An aspartate on one of the target's helices sat at the heart of this binding site, with hydrophobic residues close by. The target was a cAMP-binding domain of the kind found in CRP or in regulatory subunits of cAMP-dependent protein kinases, from the Bacteroidota/Chlorobiota group, and the binder was a 116-residue nanobody. All structures and binding outcomes here were computed, and none was measured.

Target: MKKSQEIFSPETIDLKSFEIFNGLTSEELEKLNQNLVCKSFKRSSVIYNEGSRINGAYIVVSGILKIYKTGFDGKEQIIRFAKEGDLIGFRSIVSQELACTTAEVIQDAILCYFPGDLMTDFIKKNPEFAMALMRLTCRELGESNKYLTDIAQKTVRERLAEVLLLLMDTFDLDENNTLQITLTREELANMVGTATESVIRLLSEFKADNLIELNGRKIRLLNIPKLIKIGNVYV

Starting nanobody: QLQLVESGGGLVQAGGSLRLSCTASGSTKAMGWFRQGPGKEREFVAYISSKSGNTYYADSVKGRFTISRDNAKNTLYLQMNSLKSEDTAVYYCAARRGRSSFSTVWGKGTRVTVSS

Predicted structure:
């Protein structure tokens, strides 16, 4: 099965617009530009699998990916999303470990491959780049600790409301207050950390309570203040 | 670490107006205002989305309060008009940070007292 369809010239991509690269010299940016390989990927393309060796990281130029782990029963748990401006897979390069998550495209994407040996060279020779990666890693660790706490302490109902608000904040609403990202019910359940049937039931309850409208997979948010209260998002 | 600093609170007569400000130490995602009145739980007041700038209000303040933000200054505003005694509260700025985080950062609050 073929999921990458096109090689793009790296020179069409404004690398300076990516915060992680702010500390690179002009020479390092040029070297990065000369070594990137950029391709398009269709929805459902797997960029790397949990447990596999990866020899480079990926820069998300456009599109959306889900980053997840798979439990022993095959149930996926979505850890986070990656979108334009994000760097993924760098943990495996820095730690010299196999990938601890799977990265999968959920909205057609353009990704640029950042060779691991080049990244290692930049880390060793450019302390500002090394510190930028460390700050990113620490930020992701802090977010993961919060996520762990929420899973342990919140009800599924609270977490579904929180997930809808996270999707709104991350991907925005359209002019009709409909979430601009469209996820399957299974993907929503994998974010919440519950069975798909539980999410379907709770979405029906939210619809009955006039908190949302449902049109297929599209979710329109009707009462954001009440969703905030249910989700305990600002407590 | 992201820091939020509120200002603009004070004593005001019923029917009067105040403008609250909240300055963020860095860029933020969605931001909002909450308040906690005497003996009450913290409640939602207003919210502004990060990208489209859509605004949302609690029913109790619709038509009287206006939320806005200036992204160049990393500053959130709450214009409060036609103030009532039940608007007396400590007002808190809140912002979401991170792209994959559920975490919320709070300011320390600014007191608004509405006298009759």
């Amino acid at each position: 099965m073929k999921k990458s369809q096109e090689i793009f010239s790296p020179e069409t991509i404004d690398l300076k617009s990516f915060e992680i690269f702010n500390g690179l010299t002009s020479e390092e940016l040029e070297k990065l530009n000369q070594n990137l390989v950029c391709k398009s990927f269709k929805r459902s393309s797997v960029i790397y699998n949990e447990g596999s060796r990866i020899n480079g990281a990926y820069i998300v130029v456009s599109g959306i990916l889900k980053i997840y782990k798979t439990g022993f029963d095959g149930k996926e748990q979505i850890i986070r999303f990656a979108k334009e401006g994000d760097l993924i897979g760098f943990r495996s390069i820095v730690s010299q470990e196999l990938a601890c998550t799977t990265a999968e495209v959920i909205q057609d994407a353009i990704l640029c491959y950042f060779p691991g040996d080049l990244m290692t060279d930049f880390i060793k020779k450019n302390p500002e780049f090394a510190m930028a990666l460390m700050r990113l890693t620490c930020r992701e660790l802090g977010e993961s600790n919060k996520y762990l706490t929420d899973i342990a302490q919140k009800t599924v109902r609270e977490r579904l409301a929180e997930v809808l608000l996270l999707l709104m904040d991350t991907f925005d609403l359209d002019e009709n207050n409909t979430l601009q990202i469209t996820l399957t019910r299974e993907e929503l359940a994998n974010m919440v950390g519950t069975a798909t049937e539980s999410v379907i039931r709770l979405l029906s309850e939210f619809k009955a309570d006039n908190l949302i409208e449902l049109n297929g997979r599209k979710i329109r948010l009707l009462n954001i203040p009440k969703l905030i209260k249910i989700g305990n998002v600002y407590v | 670490q992201l820091q939020l600093v509120e200002s603009g609170g004070g004593l005001v007569q019923a029917g009067g107006s105040l403008r609250l400000s909240c300055t963020a130490s860095g860029s933020t995602k969605a931001m909002g205002w909450f308040r906690q009145g005497p003996g009450k739980e913290r409640e939602f007041v207003a919210y502004i989305s990060s990208k489209s700038g859509n605004t949302y209000y609690a029913d109790s303040v619709k038509g009287r309060f206006t939320i806005s933000r200036d992204n160049a200054k990393n500053t959130l505003y709450l214009q409060m008009n036609s103030l009532k005694s039940e608007d007396t509260a400590v007002y808190y700025c809140a912002a979401r940070r991170g792209r994959s985080s559920f975490s919320t950062v709070w300011g320390k609050g600014t007191r608004v007292t509405v006298s009759s």

Numbering runs sequentially along each chain, without an antibody scheme. The aspartate, target D169, initially met binder A30, S50 and R96. Binder residues 99 to 102 reached target D86, E143 and L166, while aromatic side chains covered target M168, I228 and Y234. Each mutant was built on the best design so far, called the working design, and compared with it.

## Mutant 1: S101K

Predicted binding by the S101K mutant trailed far behind that of the starting design. Binder S101 had rested against target E143, so a lysine might have been expected to form a salt bridge. No reliable complex emerged, however, leaving no new contacts to explain the loss. The serine stayed.

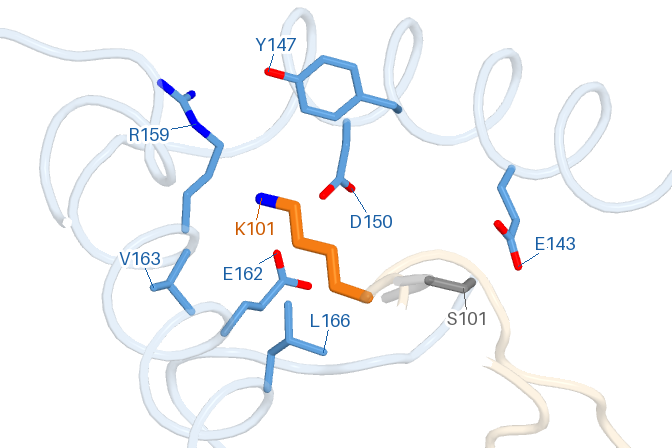
S101K is shown with the old side chain in gray, the new one in orange, and target residues including E143, Y147 and R159 in blue. Each close-up shows one of several predicted models, with close polar atoms joined by dashes; only those that persist from model to model count as bonds in the text.

## Mutant 2: K29Y

K29Y was a predicted improvement on the starting design. Binder K29 had placed its positive charge near target K83, whereas the neutral tyrosine only grazed target D169. With so little new contact, relief of charge repulsion was the likelier explanation. This mutant became the working design.

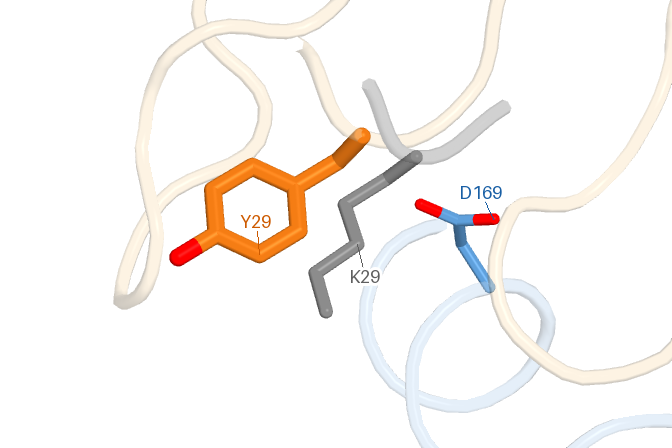
K29Y is shown beside target D169.

## Mutant 3: R97E/R99K/F102M

When R97E/R99K/F102M was introduced, the computed verdict was a large improvement in binding. Binder position 97 made only marginal contact with target E143, before and after. K99 preserved the arginine's salt bridge to target D86 and backbone hydrogen bond to E143, but lost a hydrogen bond to the backbone of target F81.

Like the phenylalanine, M102 lay against target L165, L166 and V233, and it also reached E162, while binder S100 gained a hydrogen bond to target E143. A flexible methionine may have fitted this helical surface well, but no mutation could be credited individually. All three were carried forward.

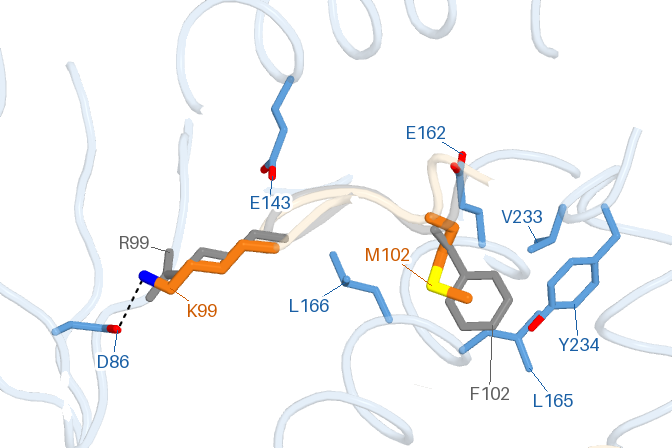
F102M and R99K are shown with target residues including D86, E143, L165 and L166.

## Mutant 4: S101P

The binder carrying S101P greatly underperformed the working design in predicted binding and was dropped. The serine had only brushed target E143, K146 and L166, yet the proline mutant could not be placed with confidence. Proline restricts backbone geometry and removes an amide hydrogen, so it may have distorted the binding loop.

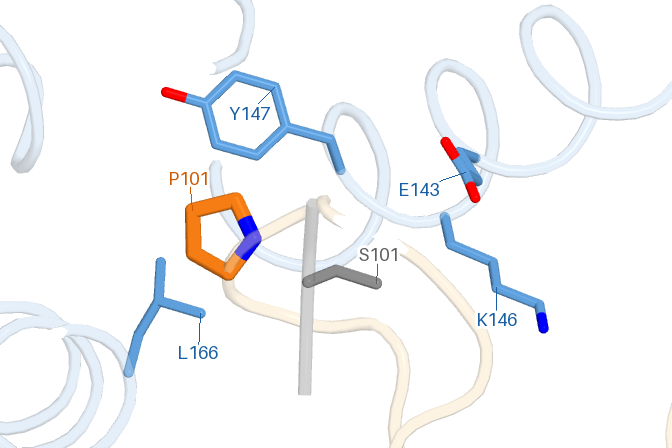
S101P is shown near target E143, K146, Y147 and L166.

## Mutant 5: R96D

The R96D mutant lost much of its predicted affinity. Binder R96 had lain against target D169, formed a salt bridge with it and hydrogen-bonded to target T170. The mutant gave no dependable complex, plausibly because a short, negative side chain would forfeit these interactions and repel D169. R96 was retained.

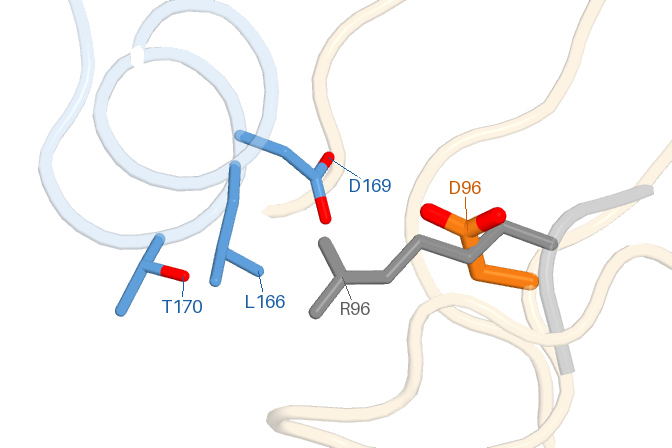
R96D is shown with target L166, D169 and T170.

## Mutant 6: S100Y/S101R/M102V

Modelled binding by S100Y/S101R/M102V fell far short of that of the working design. Y100 added hydrogen bonds to target D86 and the F81 backbone, and R101 reached target Y147 and the M191 backbone. The shorter V102, however, gave up methionine's packing against target L165, L166 and V233.

Elsewhere, binder A30 and R96 lost hydrogen bonds to target D169 and T170, respectively, and binder K51 left target D172 for the vicinity of the like-charged K83. The new contacts apparently could not repay these losses, and the mutations were discarded.

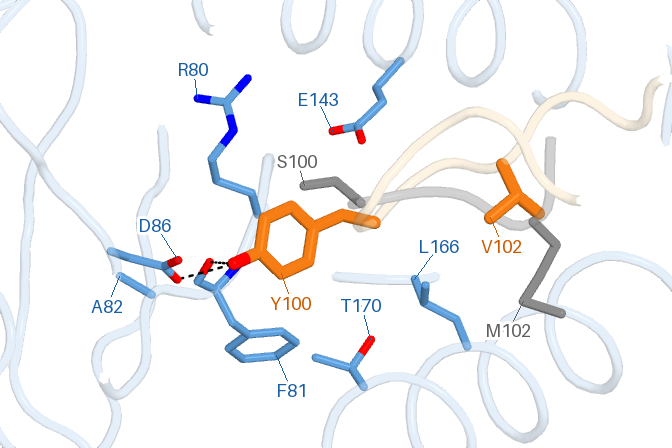
S100Y and M102V are shown with target residues including R80, F81, D86 and L166.

## Mutant 7: K99R

The reversion K99R brought essentially no change in predicted binding. Either side chain formed the salt bridge to target D86, and the backbone hydrogen bond to target E143 persisted. Arginine came near the positive target R80, and binder S100 lost its side-chain hydrogen bond to E143, at no evident cost. K99 stayed, but the tie suggested that the gain in mutant 3 had come mainly from R97E, F102M or both.

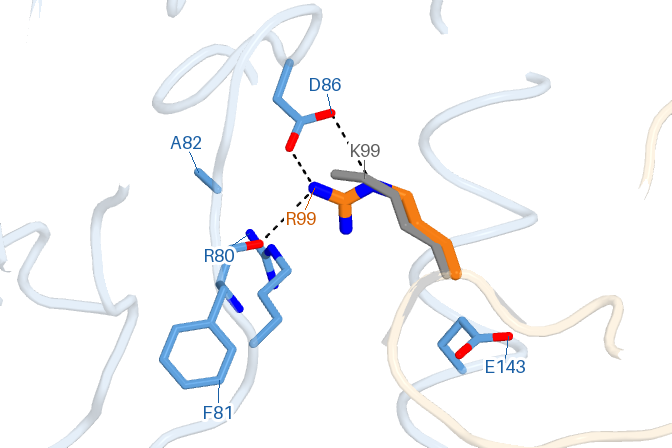
K99R is shown with target residues including R80, D86 and E143.

## Mutant 8: Y56Q/S100Y/S101N

With Y56Q/S100Y/S101N introduced, computed binding was about the same. Q56 still touched target I224 but no longer M168, and binder Y47 lost contact with target Y234. Meanwhile Y100 lay against target R80 and E143, keeping its backbone hydrogen bond, and N101 settled against target K146. Gains and losses may have cancelled, or each may have been small. S100Y was therefore tolerable in this combination, though the working design remained unchanged.

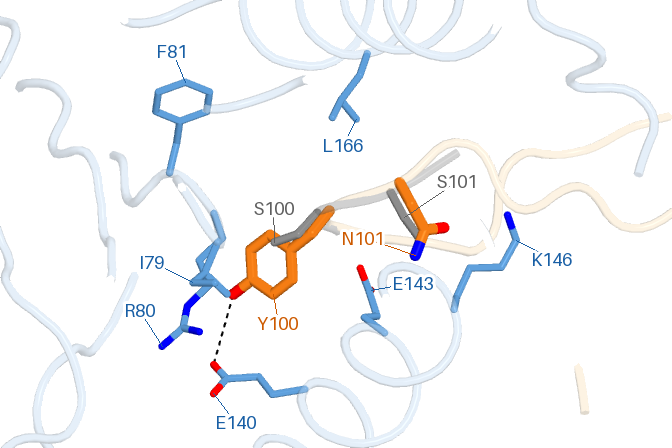
S100Y and S101N are shown with target residues including R80, E143 and K146.

## Mutant 9: Y47R

The binder carrying Y47R was predicted to underperform the working design. The tyrosine had covered target M168 and Y234, and arginine exchanged that packing for a salt bridge to target D169. Binder A30 and S50 also lost hydrogen bonds to D169, and binder K51 approached the positive target K83. The new ion pair seemed to cost more in packing and existing bonds than it supplied, so Y47 stayed.

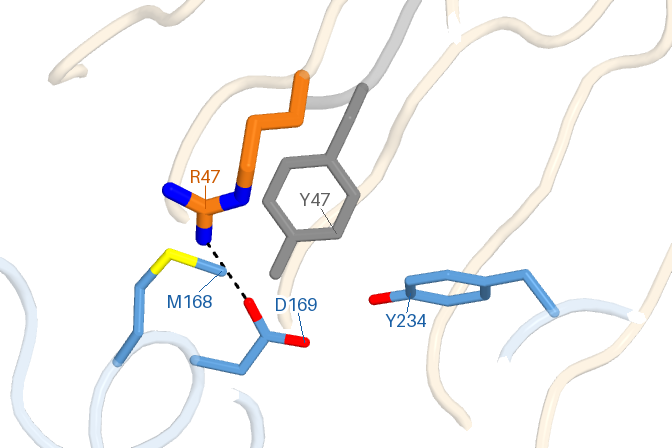
Y47R is shown with target M168, D169 and Y234.

## Mutant 10: S50Y/S101E/M102F

The S50Y/S101E/M102F mutant suffered a large loss of predicted affinity. Y50 kept a backbone hydrogen bond to target D169 but lost those made by the serine hydroxyl. E101 formed a salt bridge with target R159 while sitting close to the negative D150 and E162. F102 covered the same target residues as methionine, which cast suspicion on the other two mutations without isolating either. None was kept.

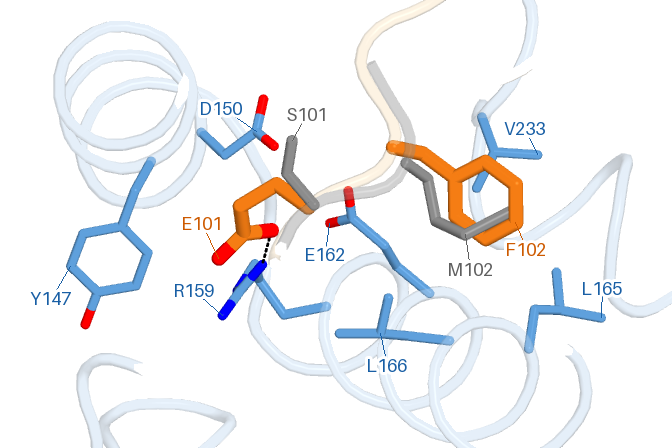
M102F and S101E are shown with target residues including D150, R159, E162 and L166.

## Mutant 11: A30V/S50H/Y56L

Predicted binding by A30V/S50H/Y56L lagged far behind that of the working design, which was retained. Binder A30 and S50 had both hydrogen-bonded to target D169, and Y56 had rested on target M168 and I224. The mutant had no trustworthy bound arrangement. Larger side chains may have crowded D169, but their effect could not be separated from the loss of the aromatic ring.

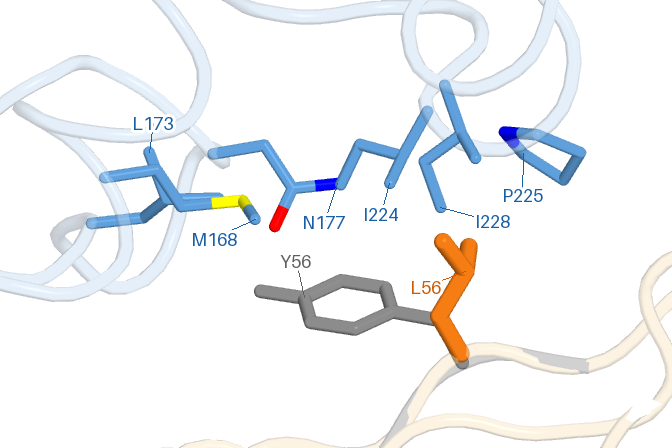
Y56L is shown near target residues including M168, L173 and I224, with the mutant laid onto the earlier design's pose.

## Mutant 12: S49T

S49T registered as an improvement in modelled binding. The serine had scarcely reached target D169 and D172, whereas threonine made contact with target M168. Its extra methyl group probably supplied some hydrophobic packing while demanding little room. The mutation joined the working design.

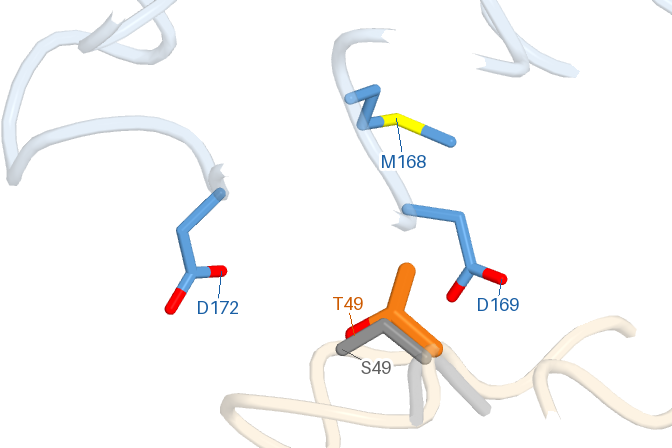
S49T is shown with target M168, D169 and D172.

## Mutant 13: T49L

When T49L was introduced, the prediction was impaired binding. Leucine still met target M168, and binder S100 gained contact with target R80, but binder S50 lost its hydrogen bond to the backbone of target D169. The added bulk may have nudged that neighbouring serine out of position. T49 was kept.

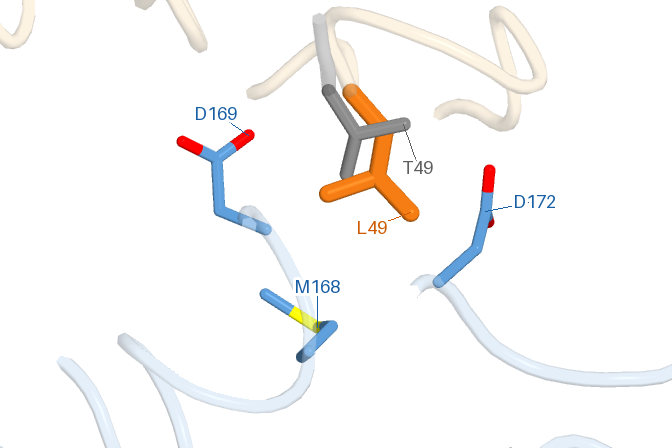
T49L is shown beside target M168, D169 and D172.

## Mutant 14: T49R

The binder carrying T49R performed far below the working design in computed binding and was set aside. Threonine had fitted against target M168, but the arginine mutant yielded no credible complex. Together with the leucine result, this suggested that the position had little room for a large side chain, even a positive one near target aspartates.

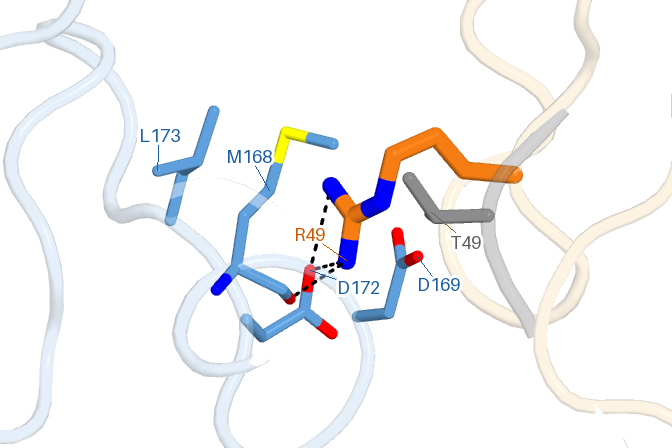
T49R is shown with target M168, D169, D172 and L173.

## What this target wanted

The best design combined K29Y/S49T/R97E/R99K/F102M. It had a confidently modelled interface and was predicted to bind far better than the start.

Final nanobody: QLQLVESGGGLVQAGGSLRLSCTASGSTYAMGWFRQGPGKEREFVAYITSKSGNTYYADSVKGRFTISRDNAKNTLYLQMNSLKSEDTAVYYCAAREGKSSMSTVWGKGTRVTVSS

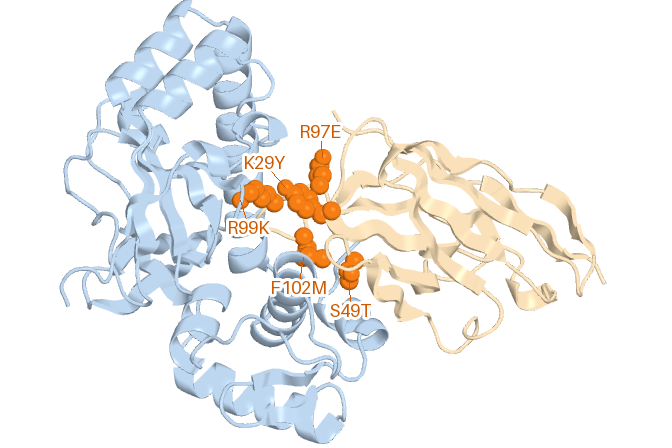
The final complex is shown with the target in pale blue, the binder in pale orange, and the side chains that differ from the start as orange spheres.

The predictions favored surrounding target D169 with a positive R96, a small A30 and the hydroxyl of S50. Beside them, a compact threonine at binder position 49 and an aromatic Y47 suited target M168. Binder F34, F44, Y56 and W106 extended the packing over target I224, P225, I228 and Y234, although none was tested alone.

In the binding loop, the favored designs had lysine or arginine at 99 to pair with target D86, backbone hydrogen bonding to target E143, a small polar residue at 101, and a hydrophobic side chain at 102 long enough to reach target L165, L166 and V233. At binder position 29, neutral tyrosine was preferred to a lysine near target K83.

The predictions argued against reversing the charge at binder position 96, placing arginine at 47, putting bulky residues at 49, or using lysine or proline at 101. Evidence from combined mutations also cautioned, less firmly, against other charges at 101, larger residues at 30 and 50, and a short side chain at 102.